The target is a KTSC domain-containing protein from Hymenobacter: MQRRPVRSTSLKAVGYEAATQTLEIEYRHGGLVRYAGVPAAIHAALLQLPNKALFVEQVLERGYEREQVRG

The starting nanobody, numbered sequentially rather than by an antibody scheme: QVQLQESGGGSVQAGGSLTLSCAASGYTSSILVMGWFRQAPGKENEGVAAIIIRTGAKTYADSVKGRFTISRDNAKDTVYLRMNSLKPEDTAIYYCASLRRYSTSIEGFDYWGQGTQVTVSS

A model of the two together, with the target as the first chain:
């Protein structure tokens, strides 16, 4: 999955694949997490908001199935 | 389906304060996030503050932390942005926006107000 750098203290990059509704979060400390069933609107809102880590915690972690891909 | 109406904009001297209001109407129960965005002349639209409706969690752009406060009145479906210690750099059109839980928009926030002008003079 192609990932795009983001401006965040803890997040390094975000990837999204609309065909599979899969969103990936790459952390600056090396972790990689994948969320399933994420609508395009949620991905776009993540990119628009000023504190992306909070959005991950409050929206993604609470609303979508999560897979730790890399530690 | 959702209508947003901003108010409270105006002109103020640097160091002053303003409070913006955003009243939501229509099918407001589907709203996941409400936020404030701003656009200054010649600049891209910038997210300023947002509130997660379900949890009350709040987020702010670094440029406004400690000066701006977002809050919400559940009984009125109204979100506020209290802006203190205003600077000329805060001059912009401020937009209220909402993100619905099941939005099909590819552009993120799917309902926007008309905008309210904030002008901060030296």
């Amino acid at each position: 999955m192609q990932r795009r750098p983001v401006r965040s203290t803890s997040l390094k990059a975000v990837g999204y694949e609309a065909a599979t509704q899969t969103l990936e979060i790459e952390y600056r400390h090396g972790g990689l997490v994948r969320y399933a069933g994420v609508p395009a609107a949620i991905h776009a809102a993540l990119l628009q908001l000023p504190n992306k880590a909070l959005f991950v915690e409050q929206v993604l972690e609470r609303g979508y199935e999560r897979e730790q891909v890399r530690g | 389906q959702v209508q947003l109406q901003e108010s409270g904009g105006g002109s103020v001297q640097a160091g002053g304060s303003l409070t913006l209001s955003c009243a939501a109407s229509g099918y407001t129960s589907s709203i996941l996030v409400m936020g404030w965005f701003r656009q200054a002349p010649g600049k891209e639209n910038e997210g300023v503050a947002a509130i997660i409706i379900r949890t009350g969690a709040k987020t702010y752009a670094d440029s406004v932390k400690g000066r701006f406060t977002i809050s919400r009145d559940n009984a009125k479906d109204t979100v506020y942005l209290r802006m203190n210690s205003l600077k000329p750099e805060d001059t912009a059109i401020y937009y209220c926006a909402s993100l619905r839980r099941y939005s099909t928009s590819i552009e993120g926030f799917d309902y926007w107000g008309q905008g309210t002008q904030v002008t901060v003079s030296s």

All structures and effects on binding described here are computed, not measured.

With T55N+S103G+F109L, predicted affinity falls sharply. In the starting nanobody, T55 hydrogen-bonds to target Q58 and leans on R62, F109 rests against target A45 and L49, and S103 only grazes the surface. The mutant cannot be placed reliably, so its contacts are unknown. A smaller leucine may cover the hydrophobic patch less well, but that substitution is not isolated. The starting sequence remains the template.

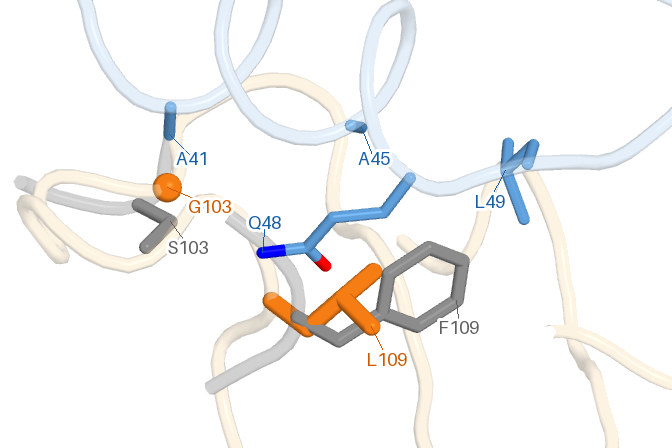
F109L and S103G near target A41, A45, Q48 and L49, with old side chains in gray, new ones in orange and target residues in blue. Only one of the repeated predictions is pictured each time, with dashes for its possible hydrogen bonds; the text goes by what most predictions agree on, which may be fewer bonds.

A50W+I106P gives a large increase in predicted affinity. In CDR2, A50 hardly reaches target L49, whereas tryptophan lies against L49, P50, L54 and F55 and hydrogen-bonds to the P50 backbone. Nearby, binder F37 gains contact with target L49, and binder A61 with target P50. Position 106 skims target A40 and A44 before and after, so the likelier cause is the indole filling an underused hydrophobic site. This mutant becomes the template.

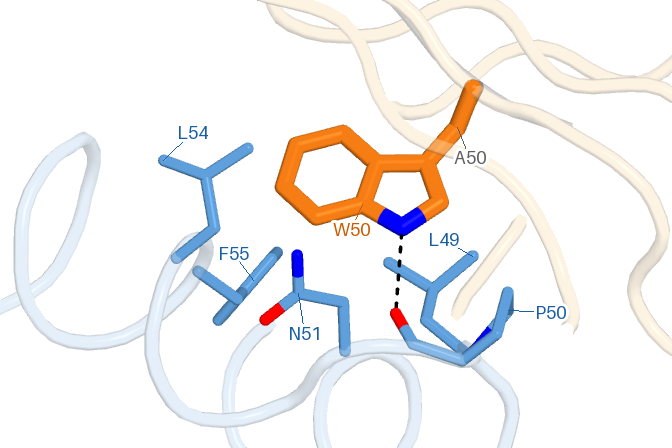
A50W among target L49, P50, N51, L54 and F55.

Y102D+E107S leaves predicted affinity essentially unchanged. Neither tyrosine nor aspartate at CDR3 position 102 has a lasting target contact. Position 107 bonds to target Q48 through its backbone, which serine can do just as well. Binder L99 loses contact with target A45 at no evident net cost. The template is kept.

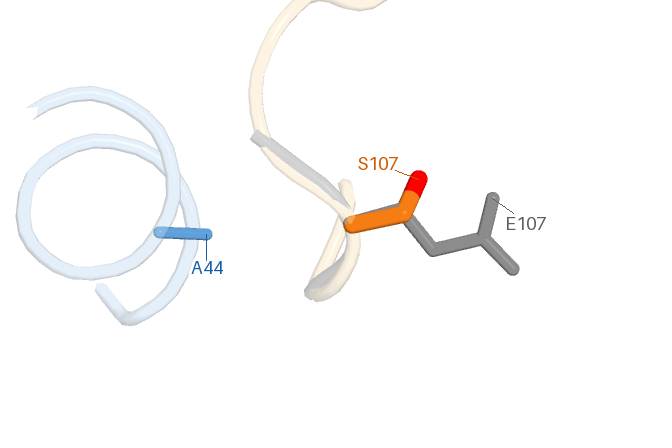
E107S beside target A44.

For W50T+S103H+S105W, the predicted effect is strongly negative, and no dependable binding mode emerges. Threonine is too short to span target L49, P50, L54 and F55 as the indole does. In CDR3, bulky rings replace the peripheral S103 and also S105, whose backbone bonds to that of target A41. Lost packing and crowding could both contribute.

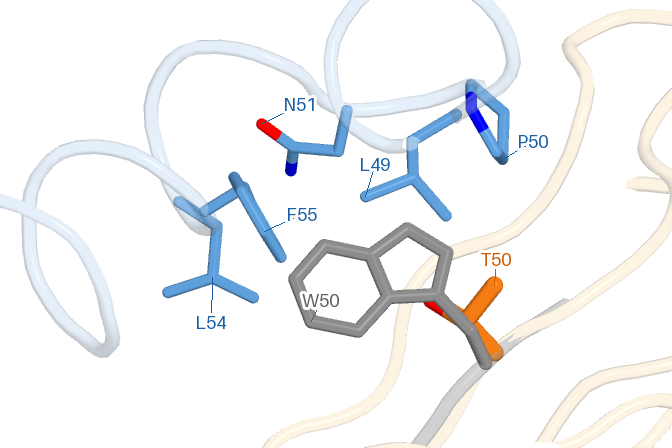
W50T with target L49, P50, L54 and F55.

Predicted affinity decreases steeply with L32V+W50L+T55D. In the template, L32 meets target V59, W50 covers the patch around target L49, and T55 bonds to target Q58. The mutant's geometry is uncertain, but leucine lacks both the indole's flat face and its hydrogen-bond donor, and valine has less reach than the leucine it replaces.

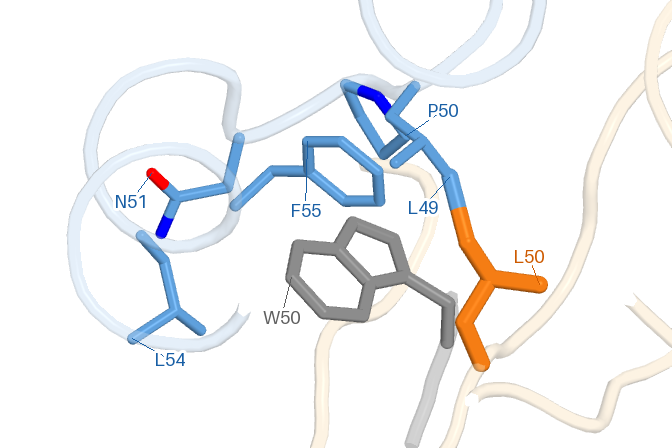
W50L facing target L49, P50, L54 and F55.

A57Y+P106Y lowers predicted affinity greatly. Binder Y57 contacts target Q58 as alanine did, and Y106 makes fuller contact with target A40 than proline did, but the hydrogen bond from binder T55 to Q58 disappears. A ring at 57 may disturb that bond, or losing proline may change the shape of CDR3. Either way, the added bulk does not pay off.

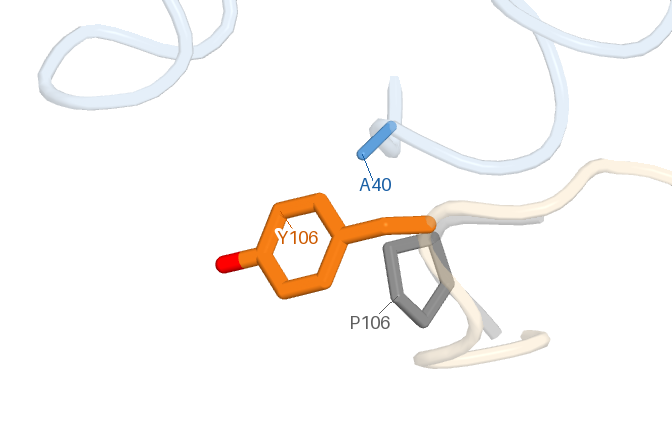
P106Y next to target A40.

V33T+L99G+P106G brings a large fall in predicted affinity, with no trustworthy model of the complex. Binder L99 normally nestles among target A41, I42, A45 and F55, and glycine has no side chain to fill that space. V33 and P106 make only marginal contacts, although two new glycines could also leave CDR3 floppier and more costly to order.

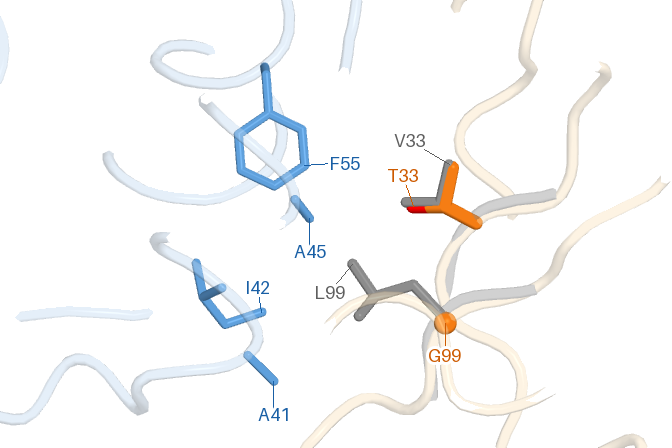
L99G and V33T, overlaid on the template's pose, with target A41, I42, A45 and F55.

With W50A+K58T+E107S, predicted affinity decreases. Binder position 50 returns to a glancing contact with target L49, and the supporting contacts of binder F37 and A61 with target L49 and P50 go too. Position 58 still brushes target L54, and 107 keeps its backbone bond to target Q48, so the missing tryptophan is the most plausible cause.

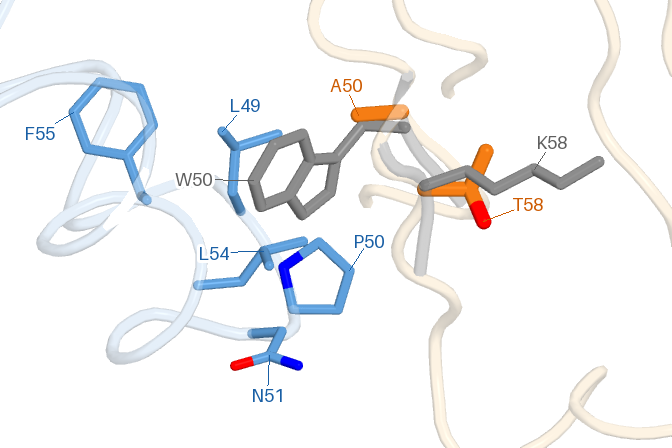
W50A and K58T near target L49, P50, N51, L54 and F55.

The predicted effect of W50M+S105I+E107L is large and negative. Methionine is hydrophobic, but it is flexible and cannot donate the indole's hydrogen bond to target P50. Binder positions 105 and 107 hold target A41 and Q48 through backbone atoms, so greasy side chains there may add little. The mutant's placement is too uncertain to check either idea.

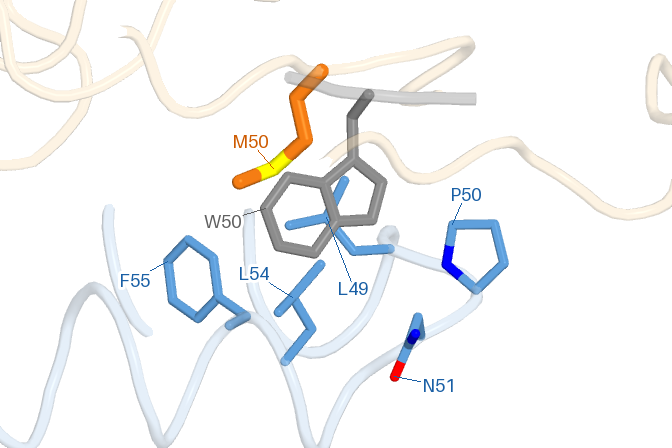
W50M alongside target L49, P50, L54 and F55.

With S103G+S105N+E107S, predicted affinity rises. Binder G103 stays peripheral, N105 gives up the backbone bond to target A41, and S107 retains the one to target Q48. The gains appear elsewhere in CDR3: R101 now hydrogen-bonds to the backbone of target V59, lies against G63, and bonds through its own backbone to target Y64. The substitutions may together let the loop settle differently, and all three enter the template.

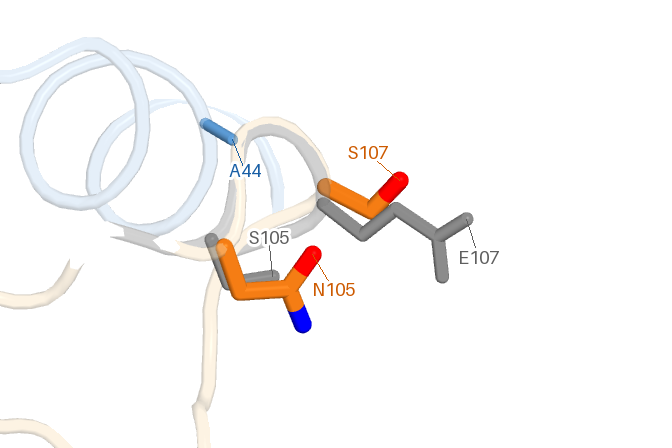
E107S and S105N with target A44.

L99Y+Y102M+G108S sends predicted affinity far down, leaving no credible docked arrangement. Tyrosine may be too large for L99's niche among target A41, I42, A45 and F55. Binder G108 lies near target A44, A45 and Q48, where even serine might crowd. Y102 contacts target P39 and Y64 in this template, but its share of the decrease, if any, cannot be separated out.

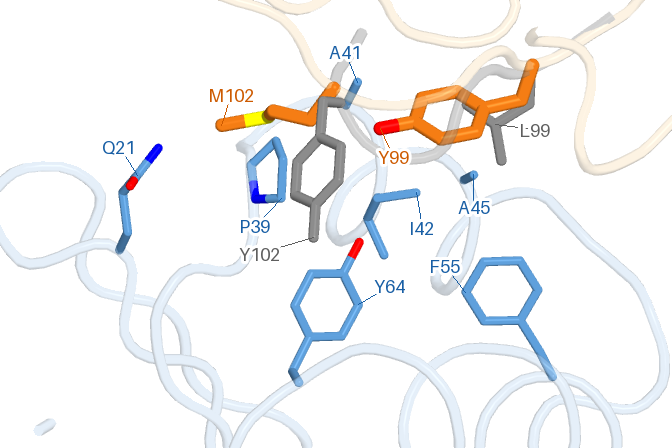
L99Y and Y102M, superimposed on the template's pose, with target P39, A41, I42, A45, F55 and Y64.

For W50Y+G108M+F109L, predicted affinity falls a long way, and the complex cannot be modelled with confidence. Tyrosine keeps an aromatic ring but places its donor differently, so it may miss the backbone of target P50. Meanwhile, methionine adds bulk close to target A44 and A45, and leucine removes the binder ring that covers target A45 and L49.

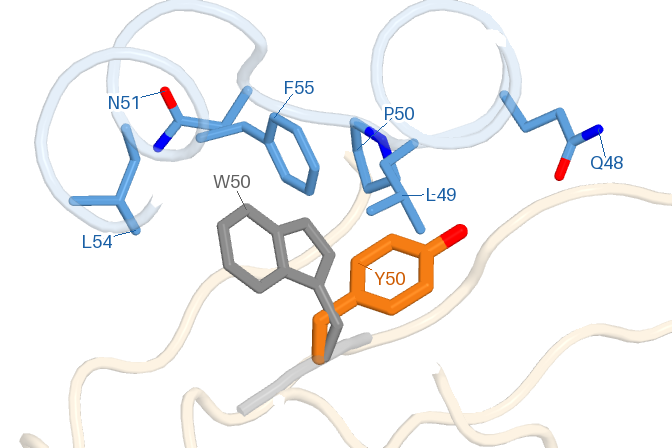
W50Y, placed in the template's pose, with target Q48, L49, P50, L54 and F55.

L99V+R101W has a strongly negative predicted effect. Valine is shorter than leucine and may not reach across target A41, I42, A45 and F55. Tryptophan is a poor mimic of the long, flexible arginine that bonds to the backbone of target V59. Without a reliable structure for the mutant, either substitution could be responsible.

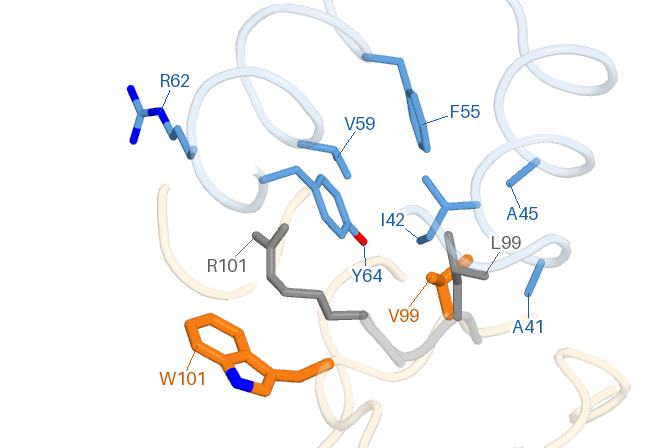
R101W and L99V, overlaid on the template's pose, with target A41, I42, A45, F55, V59 and Y64.

M34V+Y102D+T104K increases predicted affinity. Binder position 34 has no persistent target contact in either form. D102 trades tyrosine's packing against target P39 and Y64 for a faint contact with P39, and K104 just reaches target A41, where threonine had no stable partner. These contacts do not explain the increase. The three substitutions are carried forward as the new template.

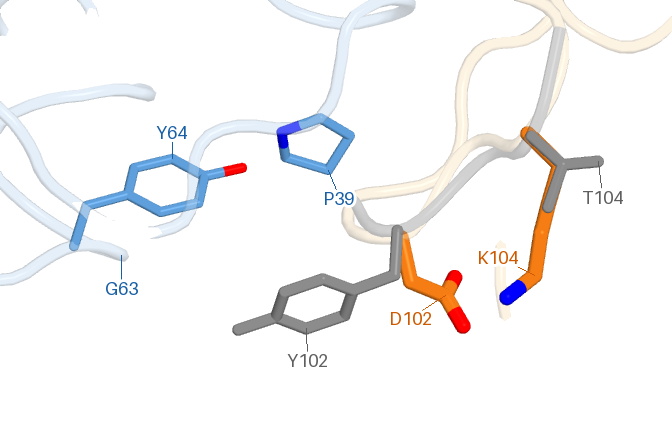
Y102D and T104K near target P39, G63 and Y64.

Predicted affinity falls heavily with W50N+A57Y+P106M, and no convincing complex is found. Small, polar asparagine is an unlikely match for target L49, P50, L54 and F55. The mutant also puts tyrosine beside target Q58 and replaces the proline near target A40, echoing the unfavorable A57Y+P106Y pair.

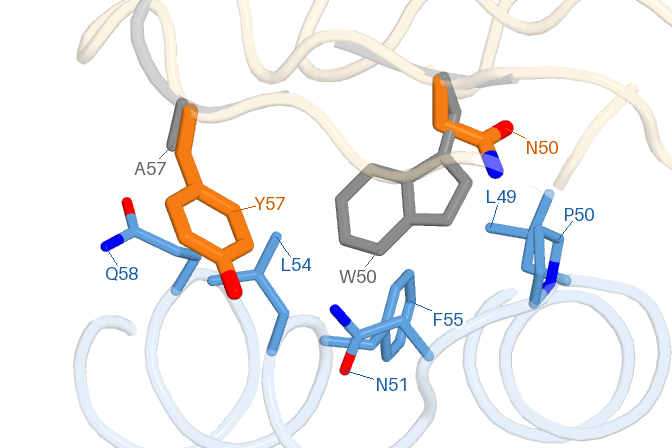
W50N and A57Y, superimposed on the template's pose, with target L49, P50, L54, F55 and Q58.

W50A+R100S+N105S produces a large decrease in predicted affinity. Alanine again only grazes target L49, and the same supporting interactions vanish: binder F37 with target L49, binder A61 with target P50, and a hydrogen bond from binder T59 to target N51. Added packing by binder T55 and A57 does not compensate. Positions 100 and 105 stay marginal, which points to the lost tryptophan without proving it, and the template is unchanged.

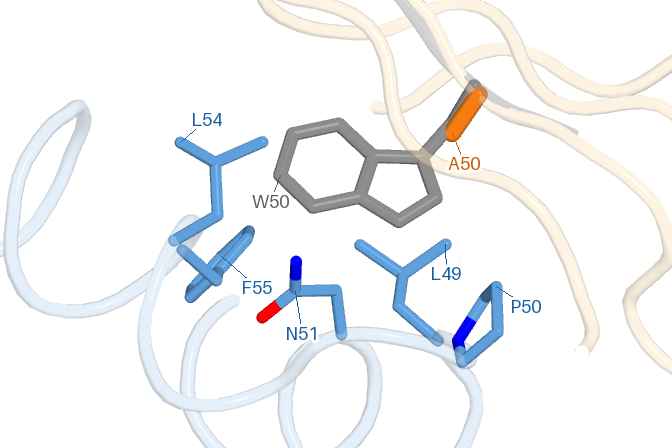
W50A with target L49, P50, N51, L54 and F55.

The best design overall is M34V+A50W+Y102D+S103G+T104K+S105N+I106P+E107S, with a confidently modelled interface and a predicted affinity far above the starting nanobody's: QVQLQESGGGSVQAGGSLTLSCAASGYTSSILVVGWFRQAPGKENEGVAWIIIRTGAKTYADSVKGRFTISRDNAKDTVYLRMNSLKPEDTAIYYCASLRRDGKNPSGFDYWGQGTQVTVSS

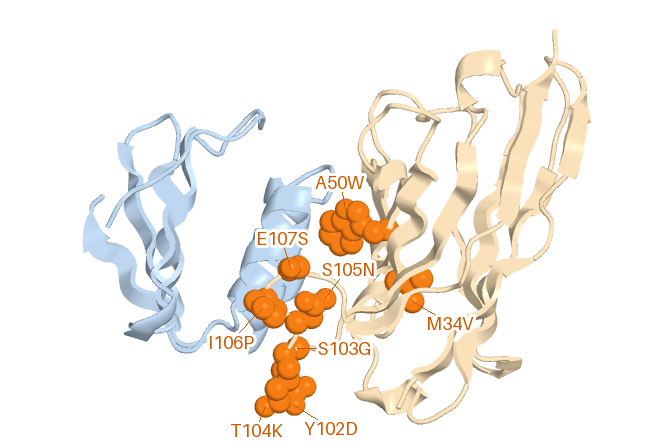
The whole final complex, with the target in pale blue, the binder in pale orange and side chains that differ from the start as orange spheres.

Against this target, the predictions favor well-fitted hydrophobic side chains surrounded by hydrogen bonds. The clearest preference is tryptophan at binder position 50, covering target L49, P50, L54 and F55 while bonding to the P50 backbone, with framework F37 and A61 alongside. Every mutant that replaces it has lower predicted affinity, though each also carries other substitutions. With the same caveat, the models favor leucine at 99 for target A41, I42, A45 and F55, and phenylalanine at 109 for target A45 and L49.

Around that core, the favored design keeps L32 and I52 against target V59 and Q58 respectively, small polar T55 and T59 for target Q58 and N51, and R101 reaching the backbone of target V59. Position 107 works through its backbone and accepts glutamate or serine, while binder positions 102 to 105 leave room for glycine and polar or charged residues. The predictions argue against shrinking the hydrophobic anchors, enlarging L99, adding bulk at A57 or G108, putting large hydrophobic residues at 105, and exchanging P106 for glycine, methionine or tyrosine.